# A minibinder interface on a UspA family protein

The binder covered an edge strand of the target, a nucleotide-binding universal stress UspA family protein from Panacagrimonas perspica, along with the neighbouring helices and loops. All structures and changes in binding described here were computed rather than measured.

Target sequence: MIPYDGSDASNRAVNFVIDQPAGQRPHRIHVLNVQTWPIAYGEYLSPGIDIRELREAQLAQGRATLERVEHVLSGSGISFESHIVFGTIDEVIVDQTEQLGCDQIVMGTRGSGAFKGLFLGSVATKVVHRAQVPVTLVK

Starting minibinder, 68 residues: MKVFFEKVDDKTIVGYAEGKNFEILLIYKDGKISKVVLVLGKVTFKEIRKAVEELLEKFEKYVEKVLQ

Modelled complex:
């Protein structure tokens, strides 16, 4: 399972996996883009905005984001599947990992290099707490 | 590889190891061990797996001792 949002951190996670020696690469990569529901900030949706239109825009954004990584994964020769799922980022990552039968999570991080006395990113911390499989954080 | 084990609170025990291009964090809570690796440079899954297995063996003994 590789969560992907198009950031440099998520690109490093993908590259870490595909750069592994041939005998150590996964049989299949699940690449996941998580879309969150928009939060109204003192305004409740602009007049004329349909929730379906907003969802379609987020799906289009997720698809455009995944297209970038799909080119890289296609070139690697590793089997992969792409997913766009709505929800809370850490919950979707853990739930999709279980549903898809993944044996590990590999995700990018911008956090400090050392675990000792240092902060992990909020998504990574929540994923680590809930995950039933090993979590590899790529910096 | 530098290794450090600590009881963080009455329910949580952590194990830490520092390798060349990676760090390992093991978290014991509620009968479960969570395994976390931080990749800092070039390292293979085989190297990570070996280091995690070695740390886990020592960590399980520490956890057993602490819970007596």
């Amino acid at each position: 399972m590789i969560p992907y949002d198009g950031s440099d951190a998520s690109n490093r996670a993908v590259n870490f996996v595909i750069d592994q020696p041939a005998g150590q690469r996964p049989h299949r990569i699940h690449v996941l883009n998580v879309q969150t529901w928009p939060i109204a900030y003192g305004e409740y949706l602009s007049p004329g905005i349909d929730i379906r239109e907003l969802r379609e825009a987020q799906l289009a954004q997720g698809r455009a984001t995944l297209e970038r990584v799909e080119h890289v994964l296609s070139g690697s020769g590793i089997s992969f599947e792409s997913h766009i799922v709505f929800g809370t980022i850490d919950e979707v990552i853990v739930d999709q990992t279980e549903q898809l039968g993944c044996d590990q999570i590999v995700m990018g991080t911008r956090g400090s290099g050392a675990f000792k006395g240092l902060f992990l990113g909020s998504v990574a911390t929540k994923v680590v707490h809930r995950a039933q499989v090993p979590v590899t954080l790529v910096k | 590889m530098k290794v450090f084990f600590e009881k963080v609170d009455d329910k949580t025990i952590v194990g830490y190891a520092e390798g060349k291009n990676f760090e390992i964090l093991l978290i014991y809570k509620d009968g479960k061990i969570s395994k976390v690796v931080l990749v800092l440079g070039k390292v293979t899954f085989k190297e990570i797996r070996k280091a995690v297995e070695e740390l886990l063996e020592k960590f399980e003994k520490y956890v057993e001792k602490v819970l007596q």

Binder Lys35, Val37 and Val39, in strand 4, formed backbone hydrogen bonds with target Val135, Leu137 and Lys139. On one side of this pairing, the binder's sheet met target Phe115. On the other, a binder loop and the start of its helix met target Phe16, Gln20, Pro21 and Gln24.

## The paired strand and its flanks

Mutant 1 changed Leu38 to Phe, Val39 to Phe, Val43 to Ser and Phe45 to Leu. Binder Leu38 had contacted target Gly113, Phe115 and Leu137, while the other three converged on target Phe16. The predicted effect was to lower affinity sharply. No reliable bound arrangement emerged, perhaps because the cluster around target Phe16 was reshaped all at once.

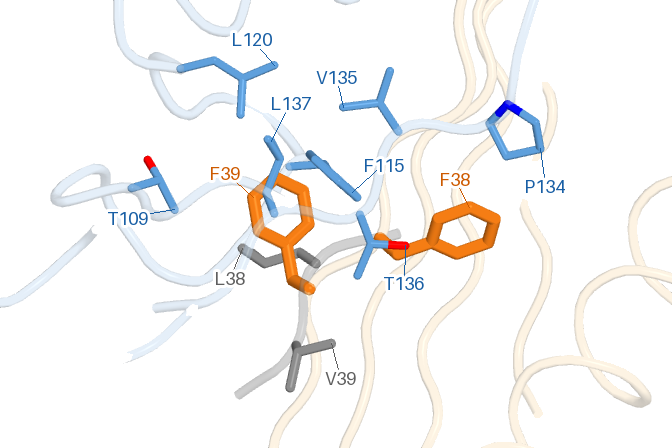
Val39 to Phe and Leu38 to Phe are overlaid on the earlier pose, with old side chains gray, new ones orange and target residues, including Phe115 and Leu137, blue. In every panel, a dashed line is a polar contact in that particular model; the discussion ignores those that don't recur across predictions.

Mutant 2 changed Ile24 to Leu in strand 3 and Val39 to Ile. The former had grazed target Phe115, and the latter had rested against target Phe16 and Val138. Given these mutations, predicted binding dropped. Binder Ile39 kept its backbone bonds and added contact with target Thr136 and Leu137, so extra contact did not ensure improvement. The larger side chain may have crowded the pairing.

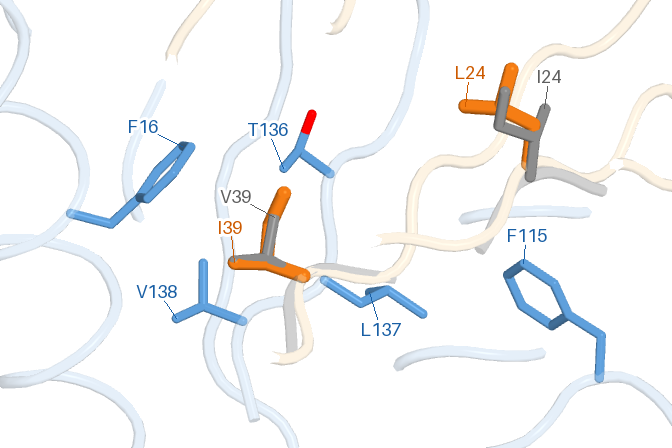
Val39 to Ile and Ile24 to Leu are shown with target Phe16, Phe115 and Val138.

Mutant 3 combined Ile27 to Leu, Lys32 to Phe, Lys35 to Arg and Val39 to Lys. The first two sites had brushed target Val128 and Gln132, respectively, the third lay against target Pro134, and the fourth against target Phe16 and Val138. This mutant was discarded, with far worse predicted binding. It could not be placed reliably, plausibly because binder Lys39 brought charge into a nonpolar site.

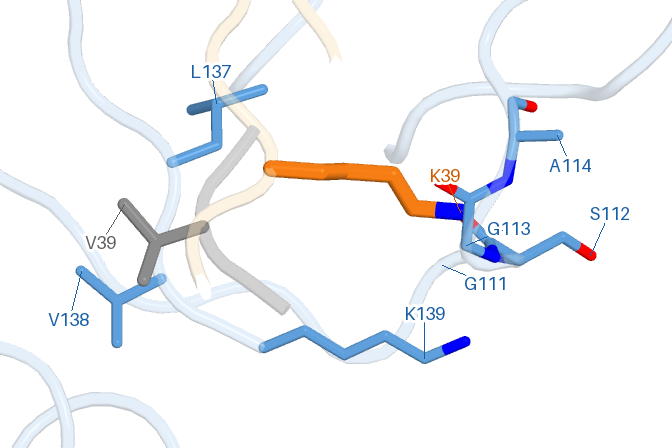
Val39 to Lys is overlaid on the earlier pose near target Leu137, Val138 and Lys139.

Mutant 4 carried Glu23 to Met, Ser34 to Phe, Phe45 to Met and Ile48 to Val. Binder Glu23 had hydrogen-bonded to the backbone of target Phe115, and binder Phe45 had nestled among target Phe16, Gln20, Gln24 and Gln104. Binder Ser34 and Ile48 had skimmed target Val128 and Phe16, respectively. As modelled, the mutant probably bound much less tightly. Its position was uncertain, and losing either the hydrogen bond or the ring could have contributed.

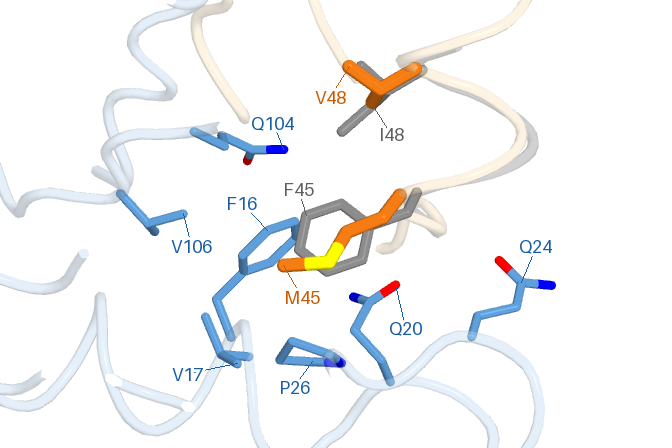
Phe45 to Met and Ile48 to Val appear with target Phe16, Gln20 and Gln24.

Mutant 5 changed Phe45 to His and Ile48 to Ser, both helix positions facing target Phe16. Versus the best design so far, it was predicted to bind far worse. No dependable complex formed, suggesting that two more polar side chains covered the target's aromatic ring poorly.

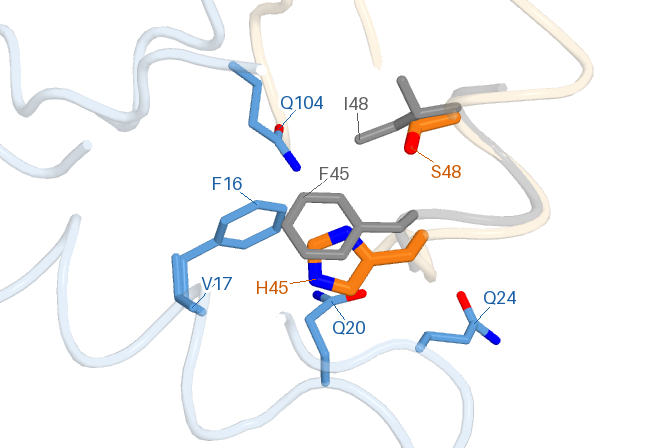
Phe45 to His and Ile48 to Ser are overlaid on the earlier pose near target Phe16 and Gln20.

## The target's Phe115 loop and the strand edge

Mutant 6 changed Ile24 to Thr and Leu38 to Phe, which had met target Phe115 lightly and closely, respectively. With these mutations, engagement was expected to be roughly preserved, and the starting design was retained. Binder Thr24 made no steady contact, while Phe38 lay against target Gly113, Leu118 and Leu137. Binder Glu23 and Val36 lost contact with target Phe115, and Glu23 bonded to the backbone of target Ala114 instead. Gains and losses apparently balanced.

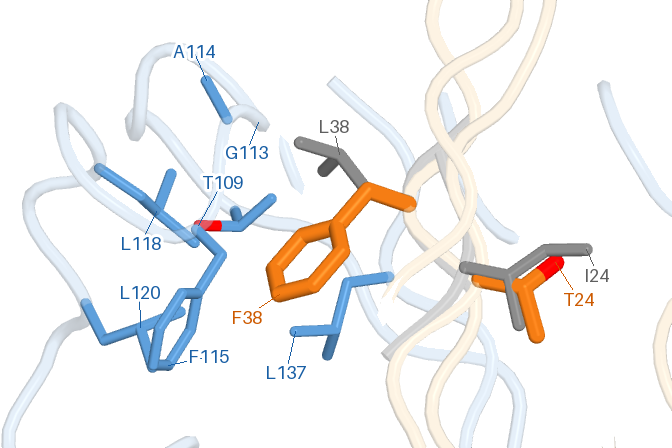
Leu38 to Phe and Ile24 to Thr are shown with target Gly113, Phe115, Leu118 and Leu137.

Mutant 7 combined Lys35 to Val, Leu38 to Gly, Thr44 to Arg and Ile48 to Thr. In order, the old residues had touched target Pro134, Phe115, Pro21 and, faintly, Phe16. Together the mutations greatly lowered computed affinity. The binding mode was unresolved. Glycine may have contributed, since it removes a hydrophobic side chain and tends to destabilize strands.

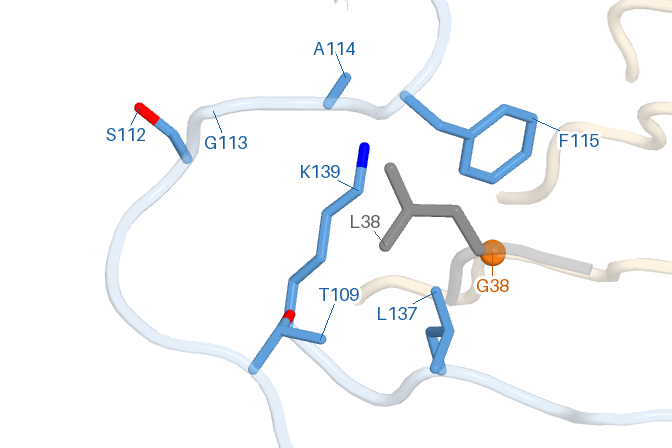
Leu38 to Gly appears with target Gly113, Phe115 and Leu137.

Mutant 8 changed Lys35 to Ala and Thr44 to Ser, trimming side chains that had leaned on target Pro134 and Pro21, respectively. Predicted binding fell steeply. No convincing placement remained, hinting that at least one of these modest proline contacts mattered.

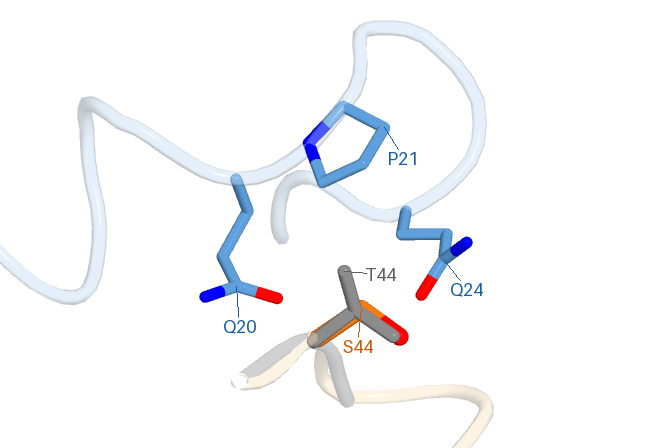
Thr44 to Ser is shown with target Gln20, Pro21 and Gln24.

Mutant 9 changed Val37 to Phe, beside target Thr136, and Phe45 to Ile, beside target Phe16 and the nearby glutamines. It was rejected, with much weaker modelled binding. Binder Phe37 kept the strand pairing and reached target Pro134, but Ile45 lost target Gln24 and Gln104, and binder Val43 left target Phe16. Thinner coverage of that patch was a plausible cause.

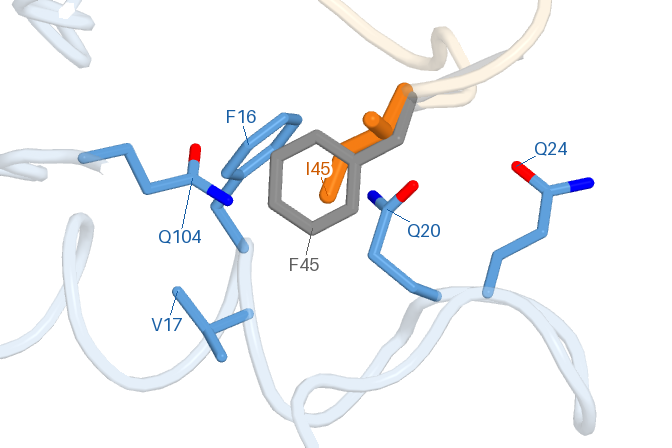
Phe45 to Ile appears with target Phe16, Gln20, Gln24 and Gln104.

Mutant 10 paired Val37 to Ile with Thr44 to Ser, at the contacts with target Thr136 and Pro21. By prediction, the pair probably left the binder far less tightly bound. Its placement was unreliable. Ser44, shared with mutant 8, suggested a role for the threonine methyl group, although it was never tested alone.

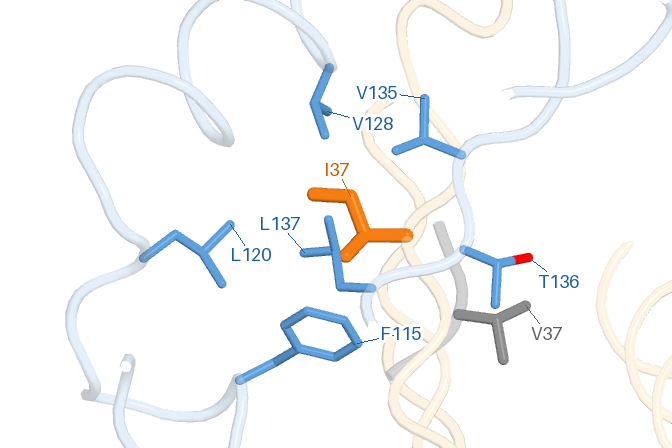
Val37 to Ile is overlaid on the earlier pose near target Val135, Thr136 and Leu137.

Mutant 11 carried Tyr16 to His, Ile27 to Val, Lys35 to Glu and Phe45 to Leu. These binder residues had met target Phe115, Val128 (marginally), Pro134 and Phe16, respectively. Against the best design so far, its computed binding was far worse. No clear complex resulted, possibly because aromatic contacts on both flanks changed together.

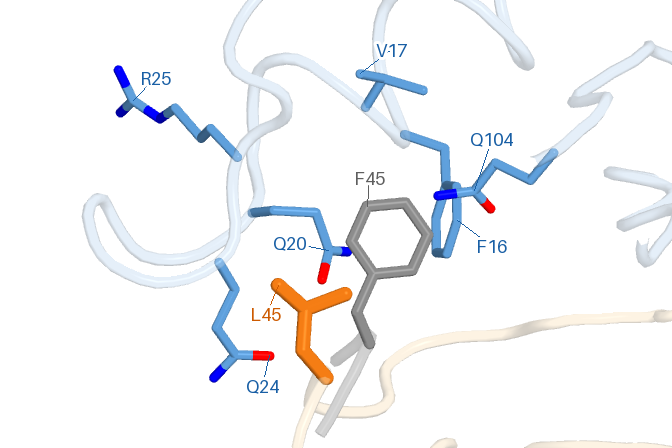
Phe45 to Leu is overlaid on the earlier pose near target Phe16, Gln20 and Gln24.

Mutant 12 changed Leu25 to Tyr, in strand 3 against target Phe115, and Lys35 to Met, against target Pro134. With both in place, engagement was expected to be impaired. Binder Met35 kept the old contacts, and Tyr25 added a hydrogen bond to the backbone of target Gly113. Binder Glu23 and Val36 lost target Phe115, but mutant 6 had tolerated that loss, so the contacts did not fully explain the result.

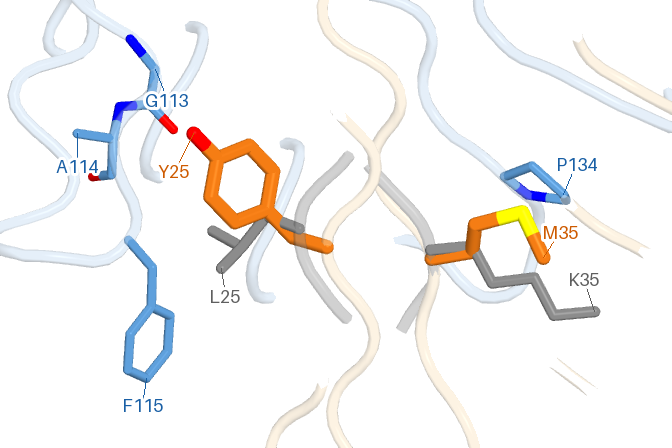
Leu25 to Tyr and Lys35 to Met are shown with target Gly113, Phe115 and Pro134.

## The rims near target Gln132 and Gln24

Mutant 13 changed Lys32 to Arg and Ser34 to Gln, early in strand 4, where the old residues had only grazed target Gln132 and Val128. The pair raised predicted affinity, and both mutations were carried forward. Binder Arg32 hydrogen-bonded to target Gln132 and the backbone of target Ala131. Binder Gln34 rested on target Val128 and bonded to the target backbone at Val128, Ala131 and Val133. These longer polar side chains likely reached groups that had been out of range, though their separate contributions were unknown.

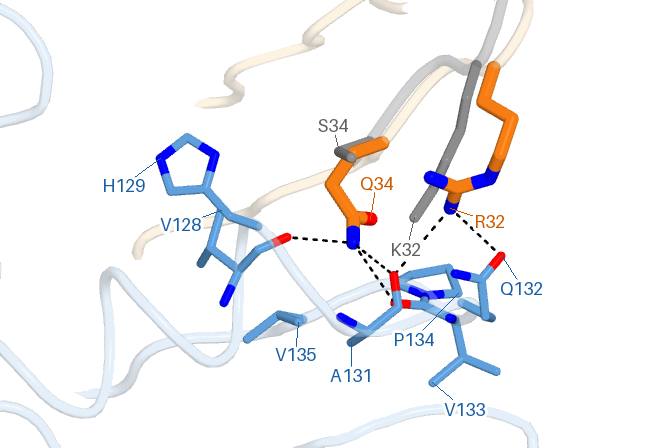
Ser34 to Gln and Lys32 to Arg appear with target Val128, Ala131, Gln132 and Val133.

Mutant 14 added Val14 to Lys and Lys46 to Asn to this new design. Binder Val14, in strand 2, had no lasting target contact, and the backbone of Lys46 had bonded to target Gln24. Given the pair, modelled binding dropped sharply. No trustworthy complex was available to explain why, though Lys14 might have disturbed the binder's own fold.

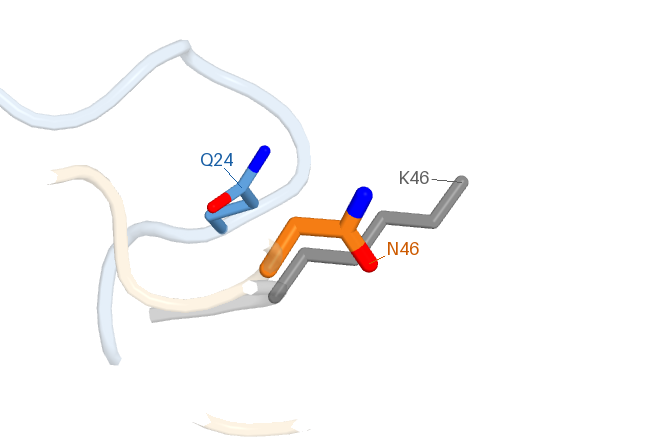
Lys46 to Asn is shown with target Gln24.

Mutant 15 combined Arg32 to Ser, Lys35 to Glu, Phe45 to His and Lys46 to Tyr, at contacts with target Gln132, Pro134, Phe16 and Gln24, respectively. It was set aside, with weaker predicted binding. Binder Glu35 and Tyr46 preserved the earlier contacts, but Ser32 lost its hydrogen bonds and His45 kept only those of its backbone. Either loss could have accounted for the decline.

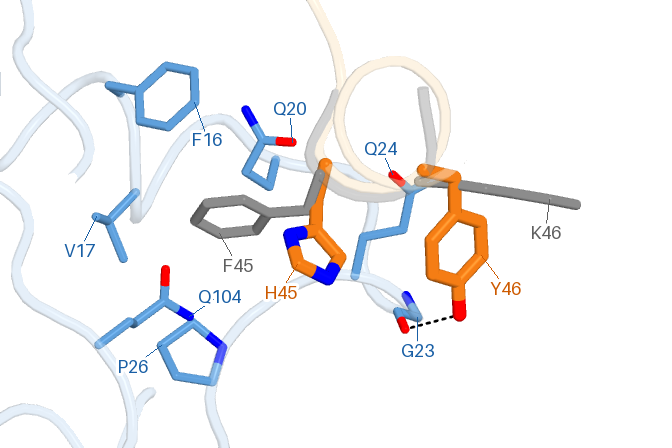
Phe45 to His and Lys46 to Tyr appear with target Phe16, Gln20 and Gln24.

Mutant 16 changed Phe4 to Arg, in strand 1 and without steady target contact, and Lys46 to Asn, beside target Gln24. As computed, it probably bound much less tightly. It had no well-defined position on the target, so contacts offered no explanation.

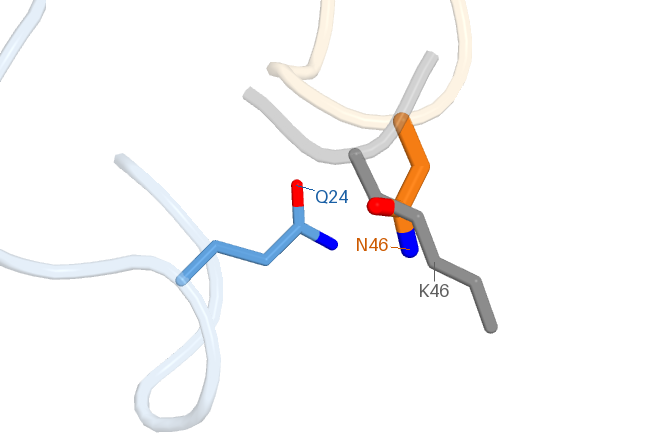
Lys46 to Asn is drawn beside target Gln24.

## The binder's strand 4, adjoining loop and helix

Mutant 17 carried Glu18 to Arg, Val39 to Leu, Leu40 to Asp and Lys46 to Met. The old residues had touched target Lys116 (lightly), Phe16, Lys139 and Gln24, respectively. Versus the best design so far, it was predicted to bind worse. Binder Asp40 gained a salt bridge to target Lys139, but Leu39 lost its backbone bond to that residue. Binder Met46 kept its bond, while Arg18 made no steady contact. Frayed strand pairing, or repulsion from target Lys116, may have outweighed the salt bridge.

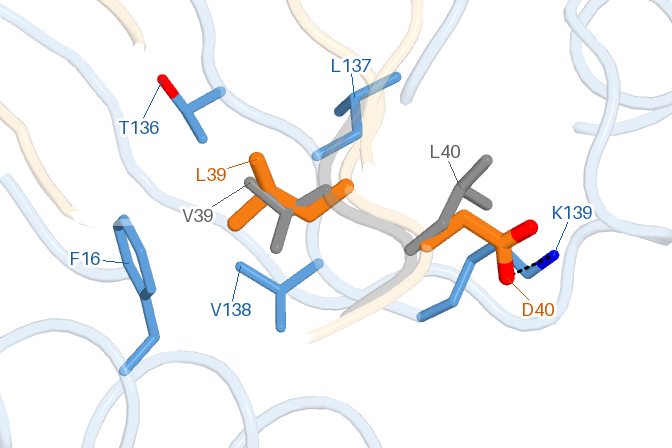
Val39 to Leu and Leu40 to Asp are shown with target Phe16, Val138 and Lys139.

Mutant 18 combined Phe4 to Arg, Lys11 to Asn in a loop, and Lys46 to Asn and Leu56 to Glu in the helix. Only Lys46 had contacted the target steadily, at Gln24. With these mutations, engagement was expected to be enhanced, and all four were carried forward. Binder Asn46 kept the backbone bond and also settled against target Gln24, while Arg4 brushed target Lys116. Both had been present in mutant 16, so the difference lay with binder Asn11, Glu56 or both. Neither made steady target contact, leaving the gain unexplained.

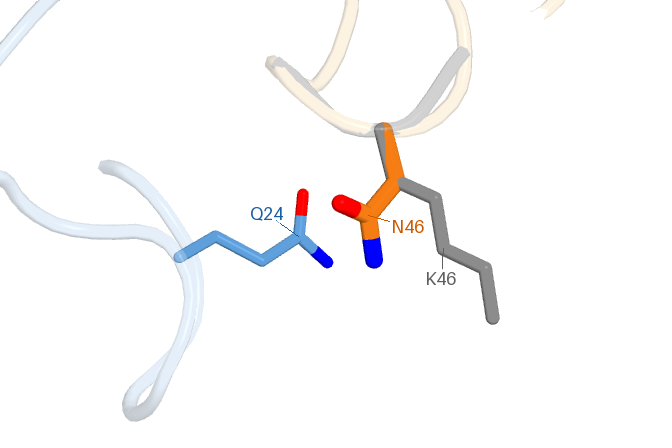
Lys46 to Asn appears next to target Gln24.

Mutant 19 changed Val36 to Ile and Val43 to Leu. The former had sat among target Phe115, Val128 and Leu137, and the latter against target Phe16. The mutations lowered predicted affinity. Binder Ile36 kept its partners, but Leu43 lost target Phe16, and binder Val37 and Val39 lost target Thr136 and Val138, respectively. The added bulk may have loosened the fit along the strand.

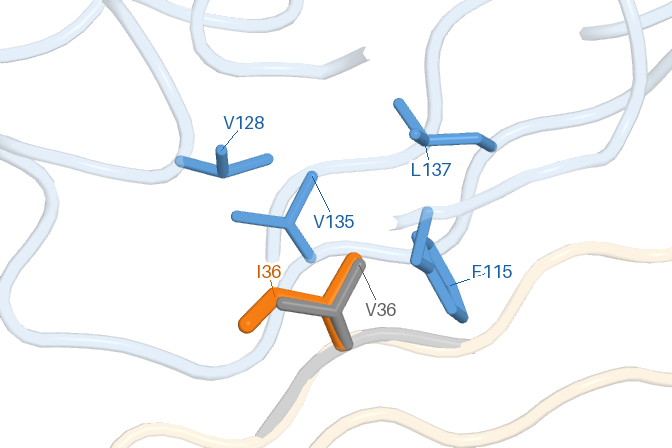
Val36 to Ile is shown with target Phe115, Val128 and Leu137.

## The whole interface

The best design overall was mutant 18, predicted to bind far better than the start. It carried Phe4 to Arg, Lys11 to Asn, Lys32 to Arg, Ser34 to Gln, Lys46 to Asn and Leu56 to Glu.

Final sequence: MKVRFEKVDDNTIVGYAEGKNFEILLIYKDGRIQKVVLVLGKVTFNEIRKAVEELEEKFEKYVEKVLQ

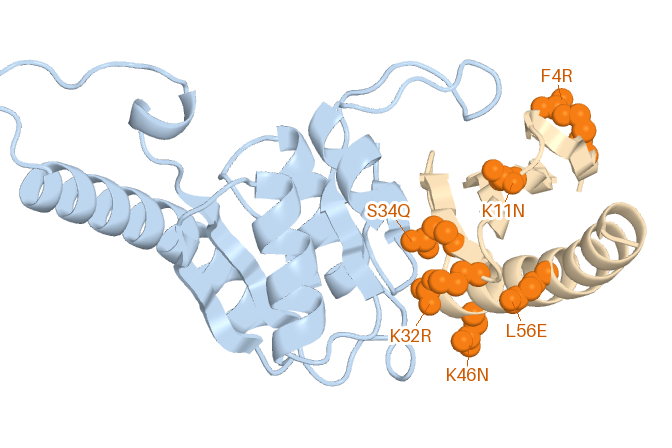
The final complex is shown with the target pale blue, the binder pale orange and side chains that differ from the start as orange spheres.

The predictions favored a binder strand paired with target Val135, Leu137 and Lys139, with compact valines at binder positions 36, 37 and 39. On one flank, they favored binder Val43 and aromatic Phe45 over target Phe16, with Thr44 against target Pro21. On the other, binder Tyr16, Glu23, Leu25 and Leu38 surrounded target Phe115, and binder Glu18 formed a salt bridge with target Lys116. Position 38 also tolerated phenylalanine in one combination. At binder positions 32 and 34, the predictions favored long hydrogen-bonding side chains able to reach the target between Val128 and Val133.

Because mutations always came in groups, the cautions were inferences, and the same mutations could fare very differently in different company. The predictions disfavored designs that enlarged the interface valines, put charge at position 39 or glycine at 38, or replaced binder Lys35, Thr44 or Phe45. They favored adding polar contacts at the rim while leaving the strand pairing and its hydrophobic flanks intact.